The surface that this antibody covers on the maintenance system killer protein takes in the end of a helix, the short loop that follows it, and several neighbouring strands and turns. Charged side chains, aliphatic side chains and exposed backbone lie close together here. All binding effects described below, like the structures used to explain them, are computed predictions and not measurements.

The target sequence is: MQRTAYHINEVLKLLDKAKDDGATVNMKAWTQDGQTIDYTGWLVRGGSWRGGFHRLVNPANGEVRTVPDIFIFNFLGKPVYL

The starting binder is an antibody Fv, with heavy-chain and light-chain variable domains: VH: QVQLVQSGAEVKKPGSSVKVSCKASGGPISAFSISWVRQAPGQGLEWMGWINPLSGRTNYAQKFQGRVIITADESSNTAYMELNSLKSEDTAVYYCAKAPGTTYTPDSLQPTIYFDIWGQGTMVTVSS VL: DIVLTQTPLSLPVSLGDQASISCRSSQSLNLSSGNSRLHWYLQKPGQSPKLLIYKASNRESGVPDRFSGSGSGTDFTLKISRVEAEDLGVYFCSQGSWNSPVTFGAGTKLELK

Predicted starting complex, target first:
């Protein structure tokens, strides 16, 4: 099956699965000030469905970032839609 | 470069428990999963279970379900394997091993598990 | 559990021989990506196992190119084009995924005639 885009709900489920699998993801998200961040090869530490965020960990250095779910616009190289 | 260093050899009596440690260096243990594999003298390799240190999720081989407890402590960068109710057939070398991180792609959402780094092994002898 | 059957269990060789070790799986090891989740390890006497080949055919860093892996589905082969003294030991195939137990073949002892 050729994937062209991900619905945000699929992204969130796959982030939770990646956390459980110990897998890394490639994704991009906006920051609050309008910049973009590229999360290439990051682990998923956790998240909150009610809080609307996920925490990612850079395996190279242990850095943790909190990413609002609605700011994710690219997942596994594909666009994200709402 | 990740290294895994295990605790020293142990001699145990039947019915007791053993807890083997596996300390990671060169990277945080939260970056990879840890498996425990044992090898009885002159025998093959037997997988016991794994832990994902980030989530704390474990998976145990059916043979060891109820007897093995695998844990991890991020602050000490150490994983542990505890085996309870020891019997003489539990005499073996116990290895910890790490799998490399696997990145999801749209075509592959099911990472494979293989062990690129192994600890030096811990001999556990169970005799009366 | 997925059973891995290795043949032969003992493989006597002379140095310089070509060696071939088979691993058969009770179920297909193909991934949706087209890769196979079959891996090979060498355990030298008194040492921990060391990864040789991952995903059927990929050599781990530092592994000499005289080692090659091939196969797909249920049938896999490890070949050594010219056996050297450092290659002696026990070879294990293995498979694993997050949703199933990791399993190993029984091992193939590569030893001098």
């Amino acid at each position: 099956m050729q994937r062209t885009a991900y619905h945000i709900n699929e992204v969130l489920k796959l982030l939770d699965k990646a956390k459980d699998d110990g897998a890394t993801v490639n994704m991009k998200a906006w920051t609050q000030d309008g910049q973009t961040i590229d999360y290439t090869g990051w682990l998923v530490r956790g998240g909150s469905w009610r809080g609307g965020f996920h925490r990612l960990v850079n395996p190279a250095n242990g850095e943790v970032r909190t990413v609002p779910d609605i700011f994710i616009f690219n997942f596994l190289g594909k666009p994200v839609y709402l | 470069q990740v290294q895994l260093v295990q605790s020293g050899a142990e001699v145990k009596k039947p019915g007791s428990s053993v807890k083997v440690s596996c300390k990671a260096s060169g990277g945080p243990i939260s970056a990879f999963s840890i498996s425990w594999v044992r090898q009885a003298p002159g025998q093959g390799l037997e997988w016991m279970g794994w832990i994902n240190p980030l989530s704390g999720r474990t998976n145990y081989a059916q043979k060891f379900q109820g007897r093995v407890i695998i844990t991890a402590d991020e602050s000490s960068n150490t994983a542990y394997m505890e085996l309870n109710s020891l019997k003489s057939e539990d005499t073996a070398v116990y290895y910890c091993a790490k799998a490399p991180g696997t990145t999801y792609t749209p075509d592959s959402l099911q990472p494979t598990i293989y062990f690129d780094i192994w600890g030096q092994g811990t001999m556990v002898t169970v005799s009366s | 559990d997925i059973v891995l059957t290795q043949t032969p269990l003992s493989l006597p060789v002379s140095l310089g021989d070509q060696a071939s070790i088979s691993c058969r799986s009770s179920q297909s090891l193909n991934l949706s990506s087209g890769n196979s989740r079959l891996h090979w390890y060498l355990q030298k006497p008194g040492q921990s196992p060391k990864l040789l080949i991952y995903k059927a055919s990929n050599r781990e860093s530092g592994v000499p190119d005289r080692f090659s892996g091939s196969g797909s589905g249920t049938d896999f082969t490890l070949k050594i084009s010219r056996v050297e003294a450092e290659d002696l030991g026990v070879y294990f195939c293995s498979q694993g995924s997050w949703n199933s137990p990791v399993t190993f073949g029984a091992g193939t002892k590569l030893e001098l005639k």

Residues are numbered sequentially along each chain, not by an antibody scheme. Each mutant is made from, and compared with, the best design so far, called the parent.

The first mutant combines heavy-chain A31V in CDR-H1 with T103V in CDR-H3, and is predicted to destabilize the complex. One replacement enlarges a small side chain and the other exchanges a hydroxyl for a methyl group. Neither parent nor mutant can be placed reliably on the target, so contacts offer no explanation.

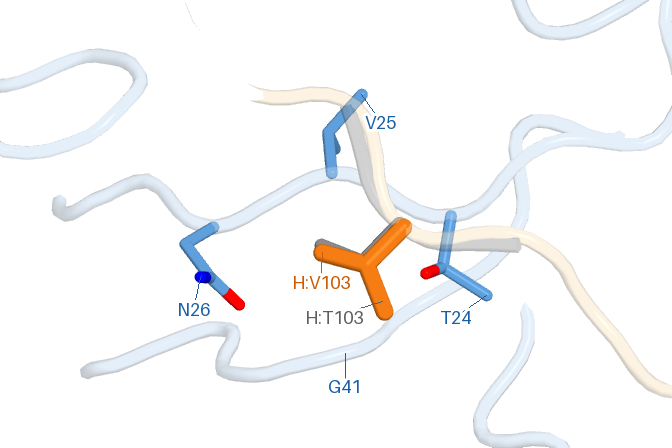
Heavy-chain T103V is shown near target T24, V25 and N26, with the old side chain gray, the new one orange and the target's residues blue. These views use one predicted model apiece and draw its polar contacts as dashes; the text follows the consensus of the predictions, so the two can differ.

For heavy-chain Y104F with P106L, both in CDR-H3, the predicted effect is negative. The pair removes a phenolic hydroxyl and a proline's restraint on the backbone. With the binding geometry still unsettled, the loss cannot be traced to either, and the starting design remains the parent.

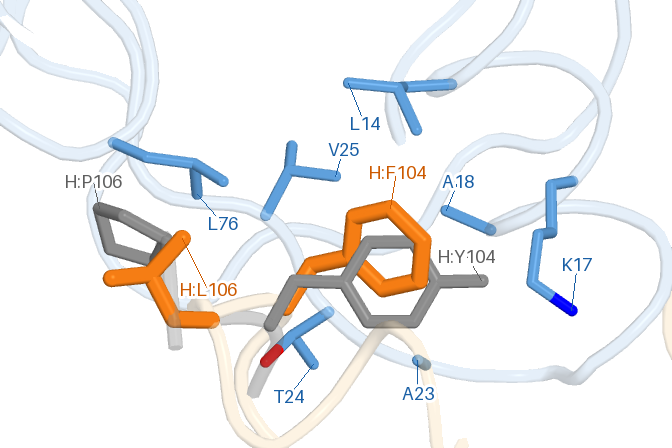
Heavy-chain Y104F and P106L appear with target L14, K17, A18, T24 and L76.

Heavy-chain G101R, in CDR-H3, is predicted to stabilize the complex greatly. The antibody now adopts a well-defined position, with the arginine lying against target T24 and L43. Glycine has no side chain and leaves a loop very flexible, so arginine may help both by covering this surface with its long stem and by narrowing the loop's range of shapes. This mutant becomes the parent.

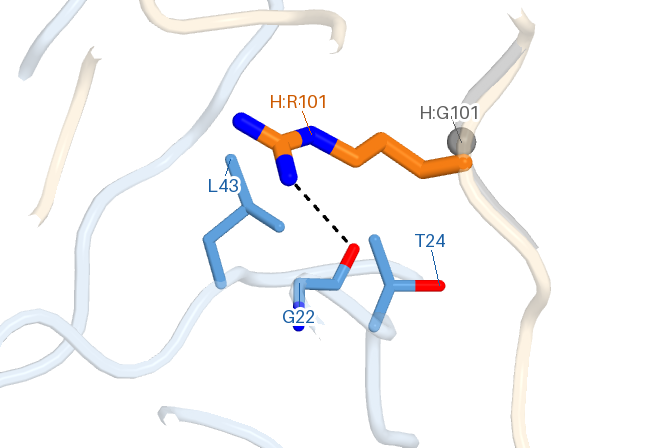
Heavy-chain G101R is drawn beside target G22, T24 and L43.

Heavy-chain S30I in CDR-H1 and G56E in CDR-H2 together have a positive predicted effect. The serine only grazes target L43, whereas the isoleucine also brushes V57 and G62. Position 56 makes no lasting contact in either form. A little more nonpolar coverage is a plausible reason for the gain, but the contacts are faint and neither replacement is tested alone. Both are carried forward.

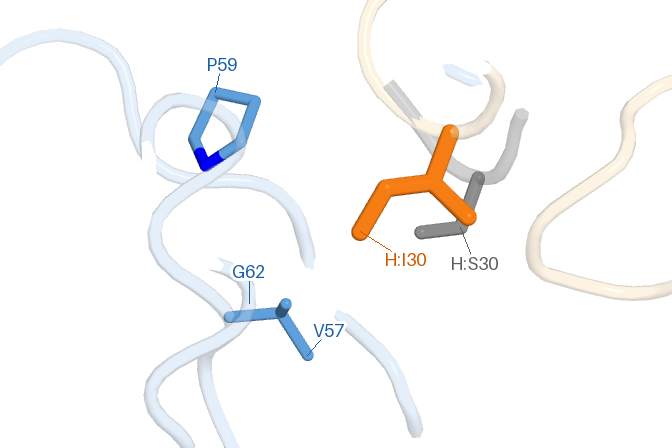
Heavy-chain S30I is shown with target V57, P59 and G62.

The CDR-H3 replacement T103G in the heavy chain is predicted to destabilize the complex severely. Threonine hydrogen-bonds to target T24, which glycine scarcely reaches. The loss spreads along the loop: heavy-chain Y104 and the backbone of L109 lose hydrogen bonds to target K17, and heavy-chain P111 leaves target D21. A new contact between heavy-chain L54 and target V57 does not compensate. The threonine probably helps to position its neighbours as well as making its own bond.

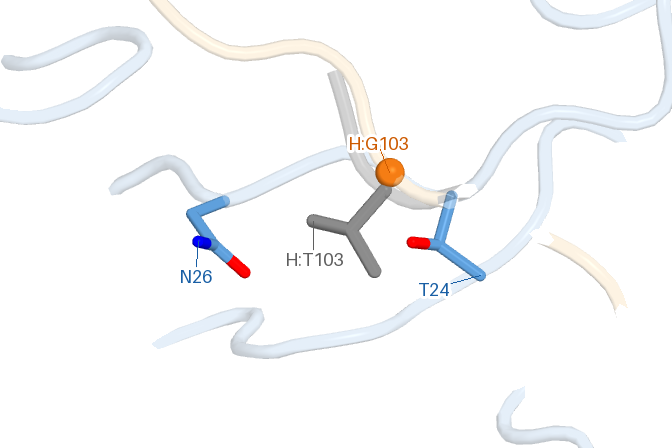
Heavy-chain T103G appears next to target T24 and N26.

With heavy-chain Y104F alone, the predicted effect is strongly negative. In the parent, the tyrosine rests against target K17, A18, A23 and L76, and hydrogen-bonds to the backbone of K17 and A18 and the side chains of K17 and D21. Phenylalanine keeps the backbone pairing with target T24 and settles among L14, K17, A18, A23 and V25, but its side chain forms no hydrogen bonds.

Nearby, heavy-chain T103 loses its bond to target T24, and heavy-chain P106 and L109 part from target K78 and L14, although CDR-H1 and CDR-H2 gain some contact. Since only a hydroxyl is removed, that group appears to anchor the loop at the end of the helix, where backbone groups typically lack helical partners.

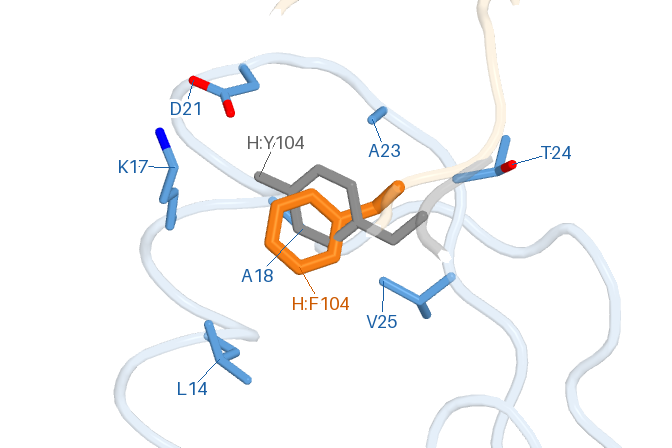
Heavy-chain Y104F is drawn among target L14, K17, A18, D21, A23, T24 and V25.

Pairing heavy-chain T103R with L109F in CDR-H3 is predicted to destabilize the complex. Arginine gives up the hydrogen bond to target T24 and only skims T24 and N26. Phenylalanine retains the leucine's contact with target L14 and its backbone bond to K17, and adds L76, while heavy-chain P106 loses target K78. The missing threonine bond is the likelier cause, given T103G, but the two effects are not separated.

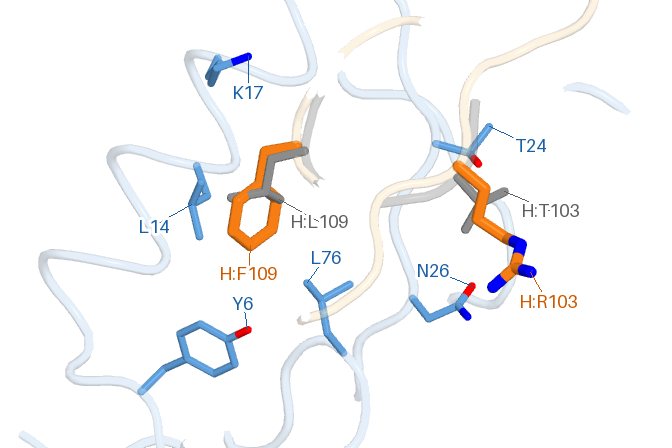
Heavy-chain L109F and T103R are shown with target L14, K17, T24, N26 and L76.

Heavy-chain L54F in CDR-H2, combined with Y104V, has a large negative predicted effect. Phenylalanine 54 extends the leucine's contact with target L43 and R45 to V44 and V57. Valine 104 touches target L14, A18 and V25 and keeps the backbone pairing with T24, but cannot bond to the helix end. Heavy-chain P106 shifts from target L76 and K78 to Y6 and L14. The extra nonpolar contact seems a poor exchange for the tyrosine's polar network.

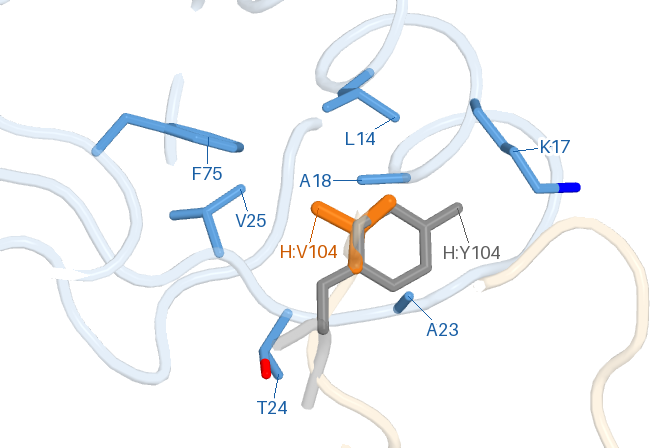
Heavy-chain Y104V appears among target L14, K17, A18, T24 and V25.

Heavy-chain Y104D is predicted to destabilize the complex sharply. The antibody no longer has a dependable placement, so no new contacts can be assigned. Aspartate is much shorter than tyrosine and would bring a negative charge near target D21, which suggests that polarity without the right reach and charge is of little use here.

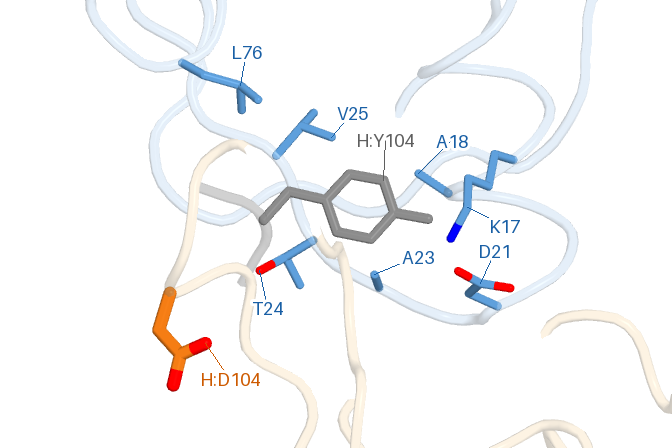
Heavy-chain Y104D is laid onto the parent's pose, with target K17, A18, D21, A23 and L76.

When heavy-chain P28I in CDR-H1 accompanies D107E in CDR-H3, the predicted effect is positive. Proline touches target A60, whereas isoleucine lies against P59 and N61 on either side of it. Position 107 has no persistent contact with either acidic side chain. A better fit of the branched side chain to this target turn may explain the gain, although an indirect contribution from E107 cannot be excluded. Both enter the parent.

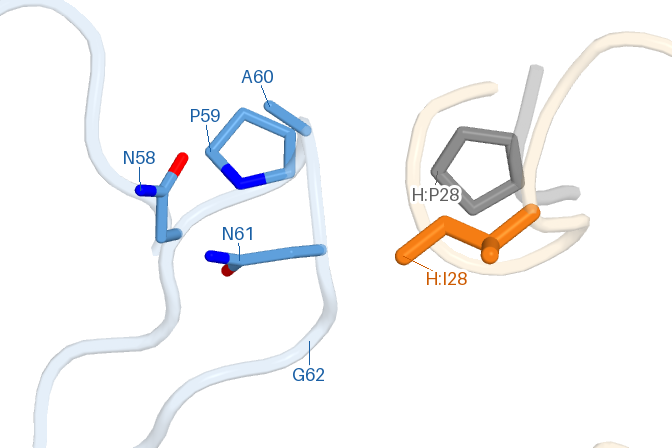
Heavy-chain P28I is drawn beside target N58, P59, A60, N61 and G62.

The mutant carrying heavy-chain L54F and Y104L is predicted to destabilize the complex greatly. In the parent, heavy-chain L54 meets target L43 and R45 and heavy-chain Y104 bonds to the helix end, but the mutant yields no trustworthy binding geometry. Leucine's lack of a hydrogen-bonding side chain fits the earlier results at 104, though the share due to L54F is unknown.

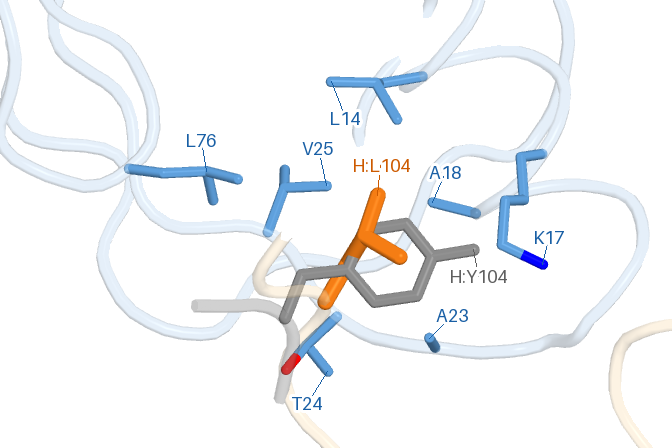
Heavy-chain Y104L is shown with target L14, K17, A18, A23 and L76.

For heavy-chain T102W with Y104R, both in CDR-H3, the predicted effect is negative. Tryptophan preserves the backbone pairing with target T24, bonds further to that residue and leans on D21 and A23. Arginine lies along target L14, K17 and A18 and forms a salt bridge with D21, but lacks the tyrosine's bonds to the helix backbone. Heavy-chain T103 also loses its bond to target T24, and heavy-chain P106 leaves target L76 and K78. The salt bridge or the tryptophan may soften the penalty relative to Y104F, yet the parent is retained.

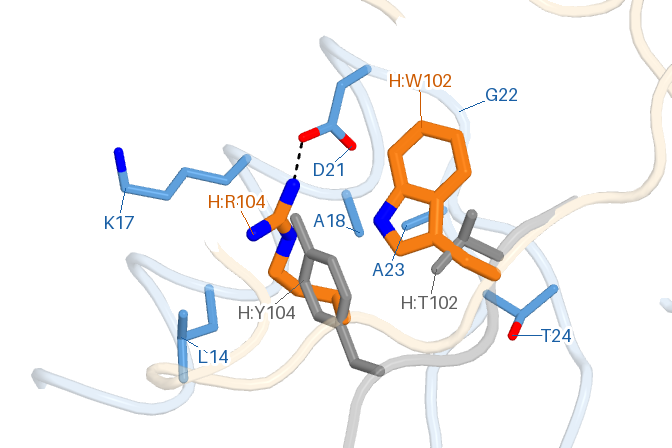
Heavy-chain Y104R and T102W appear with target L14, K17, A18, D21, A23 and T24.

Heavy-chain T103Y is predicted to destabilize the complex strongly. Despite having a hydroxyl, tyrosine makes only a glancing contact with target T24 in place of the threonine's hydrogen bond. Heavy-chain Y104 loses its bond to the backbone of target A18, and heavy-chain R57 no longer rests on target D20. The position seems to need a hydroxyl held close to the backbone, which valine, glycine, arginine and tyrosine all lack.

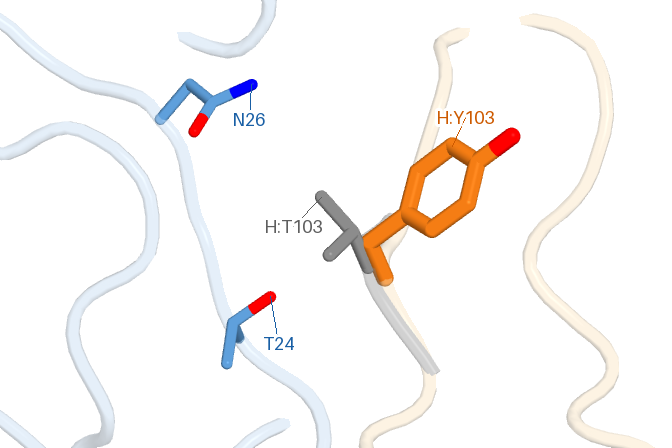
Heavy-chain T103Y is drawn next to target T24 and N26.

Heavy-chain R57Y in CDR-H2 and R101Y in CDR-H3 jointly give a negative predicted effect. Position 57 loses its contact with target D20. Arginine 101 hydrogen-bonds to the backbone of target G22 and lies across G22, T24 and L43, while tyrosine keeps only T24. A flexible side chain tipped with hydrogen-bond donors probably suits this loop better than a rigid ring, but either replacement could contribute to the loss.

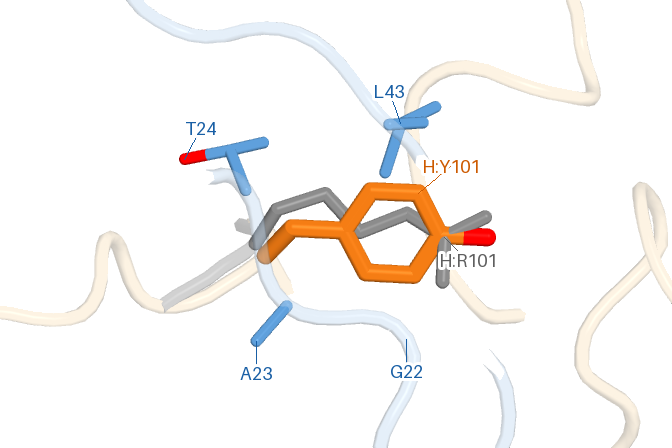
Heavy-chain R101Y is shown beside target G22, A23, T24 and L43.

Heavy-chain P111V, in CDR-H3, is predicted to stabilize the complex. Valine sits against target D21 just as proline does. Meanwhile, heavy-chain Y104 and the backbone of L109 lose hydrogen bonds to the target K17 side chain, and heavy-chain R57 loses its packing against target D20. The contacts do not explain the gain, though release of the proline's backbone constraint is one possibility. The replacement is kept.

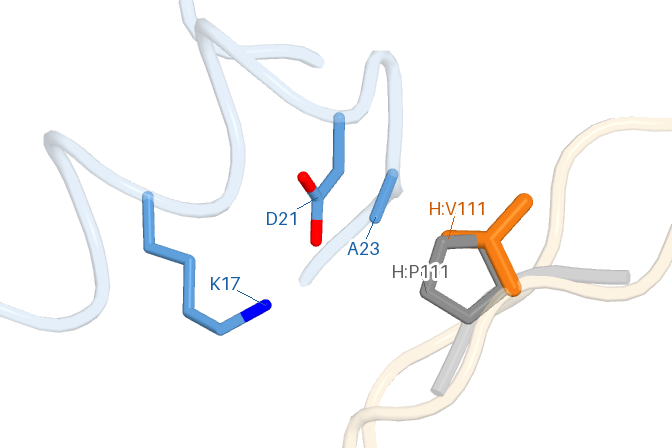
Heavy-chain P111V appears with target K17, D21 and A23.

Combining heavy-chain I30L in CDR-H1 with Y104F produces a strongly negative predicted effect. Leucine 30 remains at the fringe, grazing target L43 and R45 but no longer V57 or G62. Phenylalanine again forfeits the bonds to target D21 and the backbone of K17 and A18. Heavy-chain T103 loses its bond to target T24, and heavy-chain I28 and P106 part from target N61 and K78. The resemblance to Y104F alone suggests that the missing hydroxyl accounts for much of the loss.

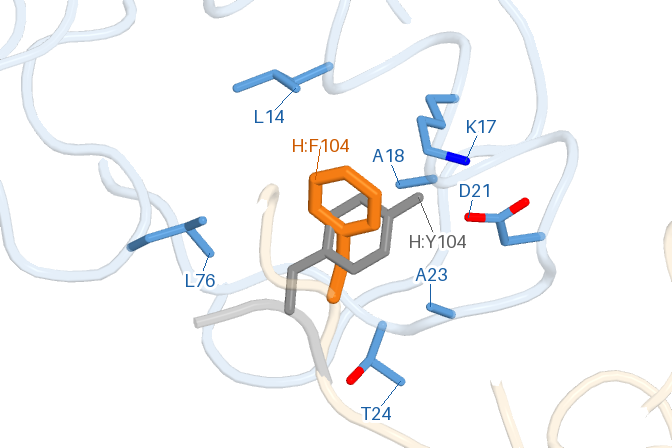
Heavy-chain Y104F is drawn with target L14, K17, A18, D21, A23, T24 and L76.

The best design is therefore the P111V mutant, which carries heavy-chain P28I, S30I, G56E, G101R, D107E and P111V with an unchanged light chain. It is predicted to form a far more stable complex than the starting design, and its interface is modelled with confidence.

Its sequence is: VH: QVQLVQSGAEVKKPGSSVKVSCKASGGIIIAFSISWVRQAPGQGLEWMGWINPLSERTNYAQKFQGRVIITADESSNTAYMELNSLKSEDTAVYYCAKAPRTTYTPESLQVTIYFDIWGQGTMVTVSS VL: DIVLTQTPLSLPVSLGDQASISCRSSQSLNLSSGNSRLHWYLQKPGQSPKLLIYKASNRESGVPDRFSGSGSGTDFTLKISRVEAEDLGVYFCSQGSWNSPVTFGAGTKLELK

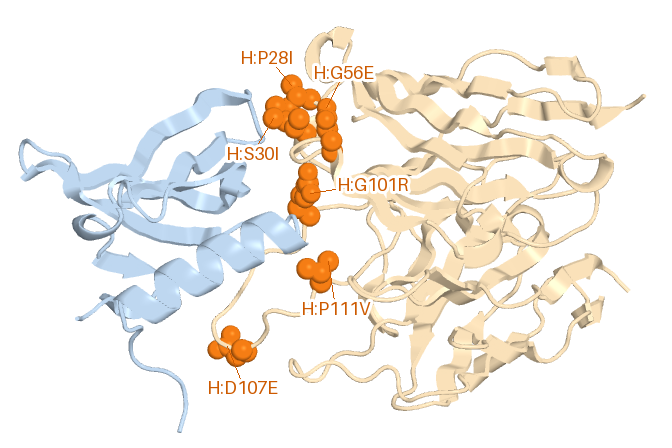
The whole final complex is shown with the target pale blue, the binder pale orange and the side chains that differ from the start as orange spheres.

The predictions favor a binder whose heavy-chain CDR-H3 pairs its backbone with target T24, through positions 102 and 104, and presents precisely placed polar side chains. Heavy-chain 104 calls for tyrosine, with a ring to lie against the helix end and a hydroxyl to bond to target D21 and the backbone of K17 and A18. Heavy-chain 103 is best served by threonine, bonding to target T24, and heavy-chain 101 by arginine, which spans target T24 and L43 and reaches the G22 backbone.

Around this centre, the favored design places nonpolar heavy-chain residues: I28 and A31 at the turn containing target P59, L54 on target L43 and R45, P106 on target L76 and K78, L109 on target L14, and V111 on target D21. Light-chain W98 also meets target D21, heavy-chain R57 bonds to the backbone of target D20, and heavy-chain framework E74 forms a salt bridge with target R45, though most of these outer contacts are not tested individually. The predictions argue against glycine at heavy-chain 101 or 103, against bulky residues at 103, and against trading the hydrogen bonds of Y104 for nonpolar contact or charge.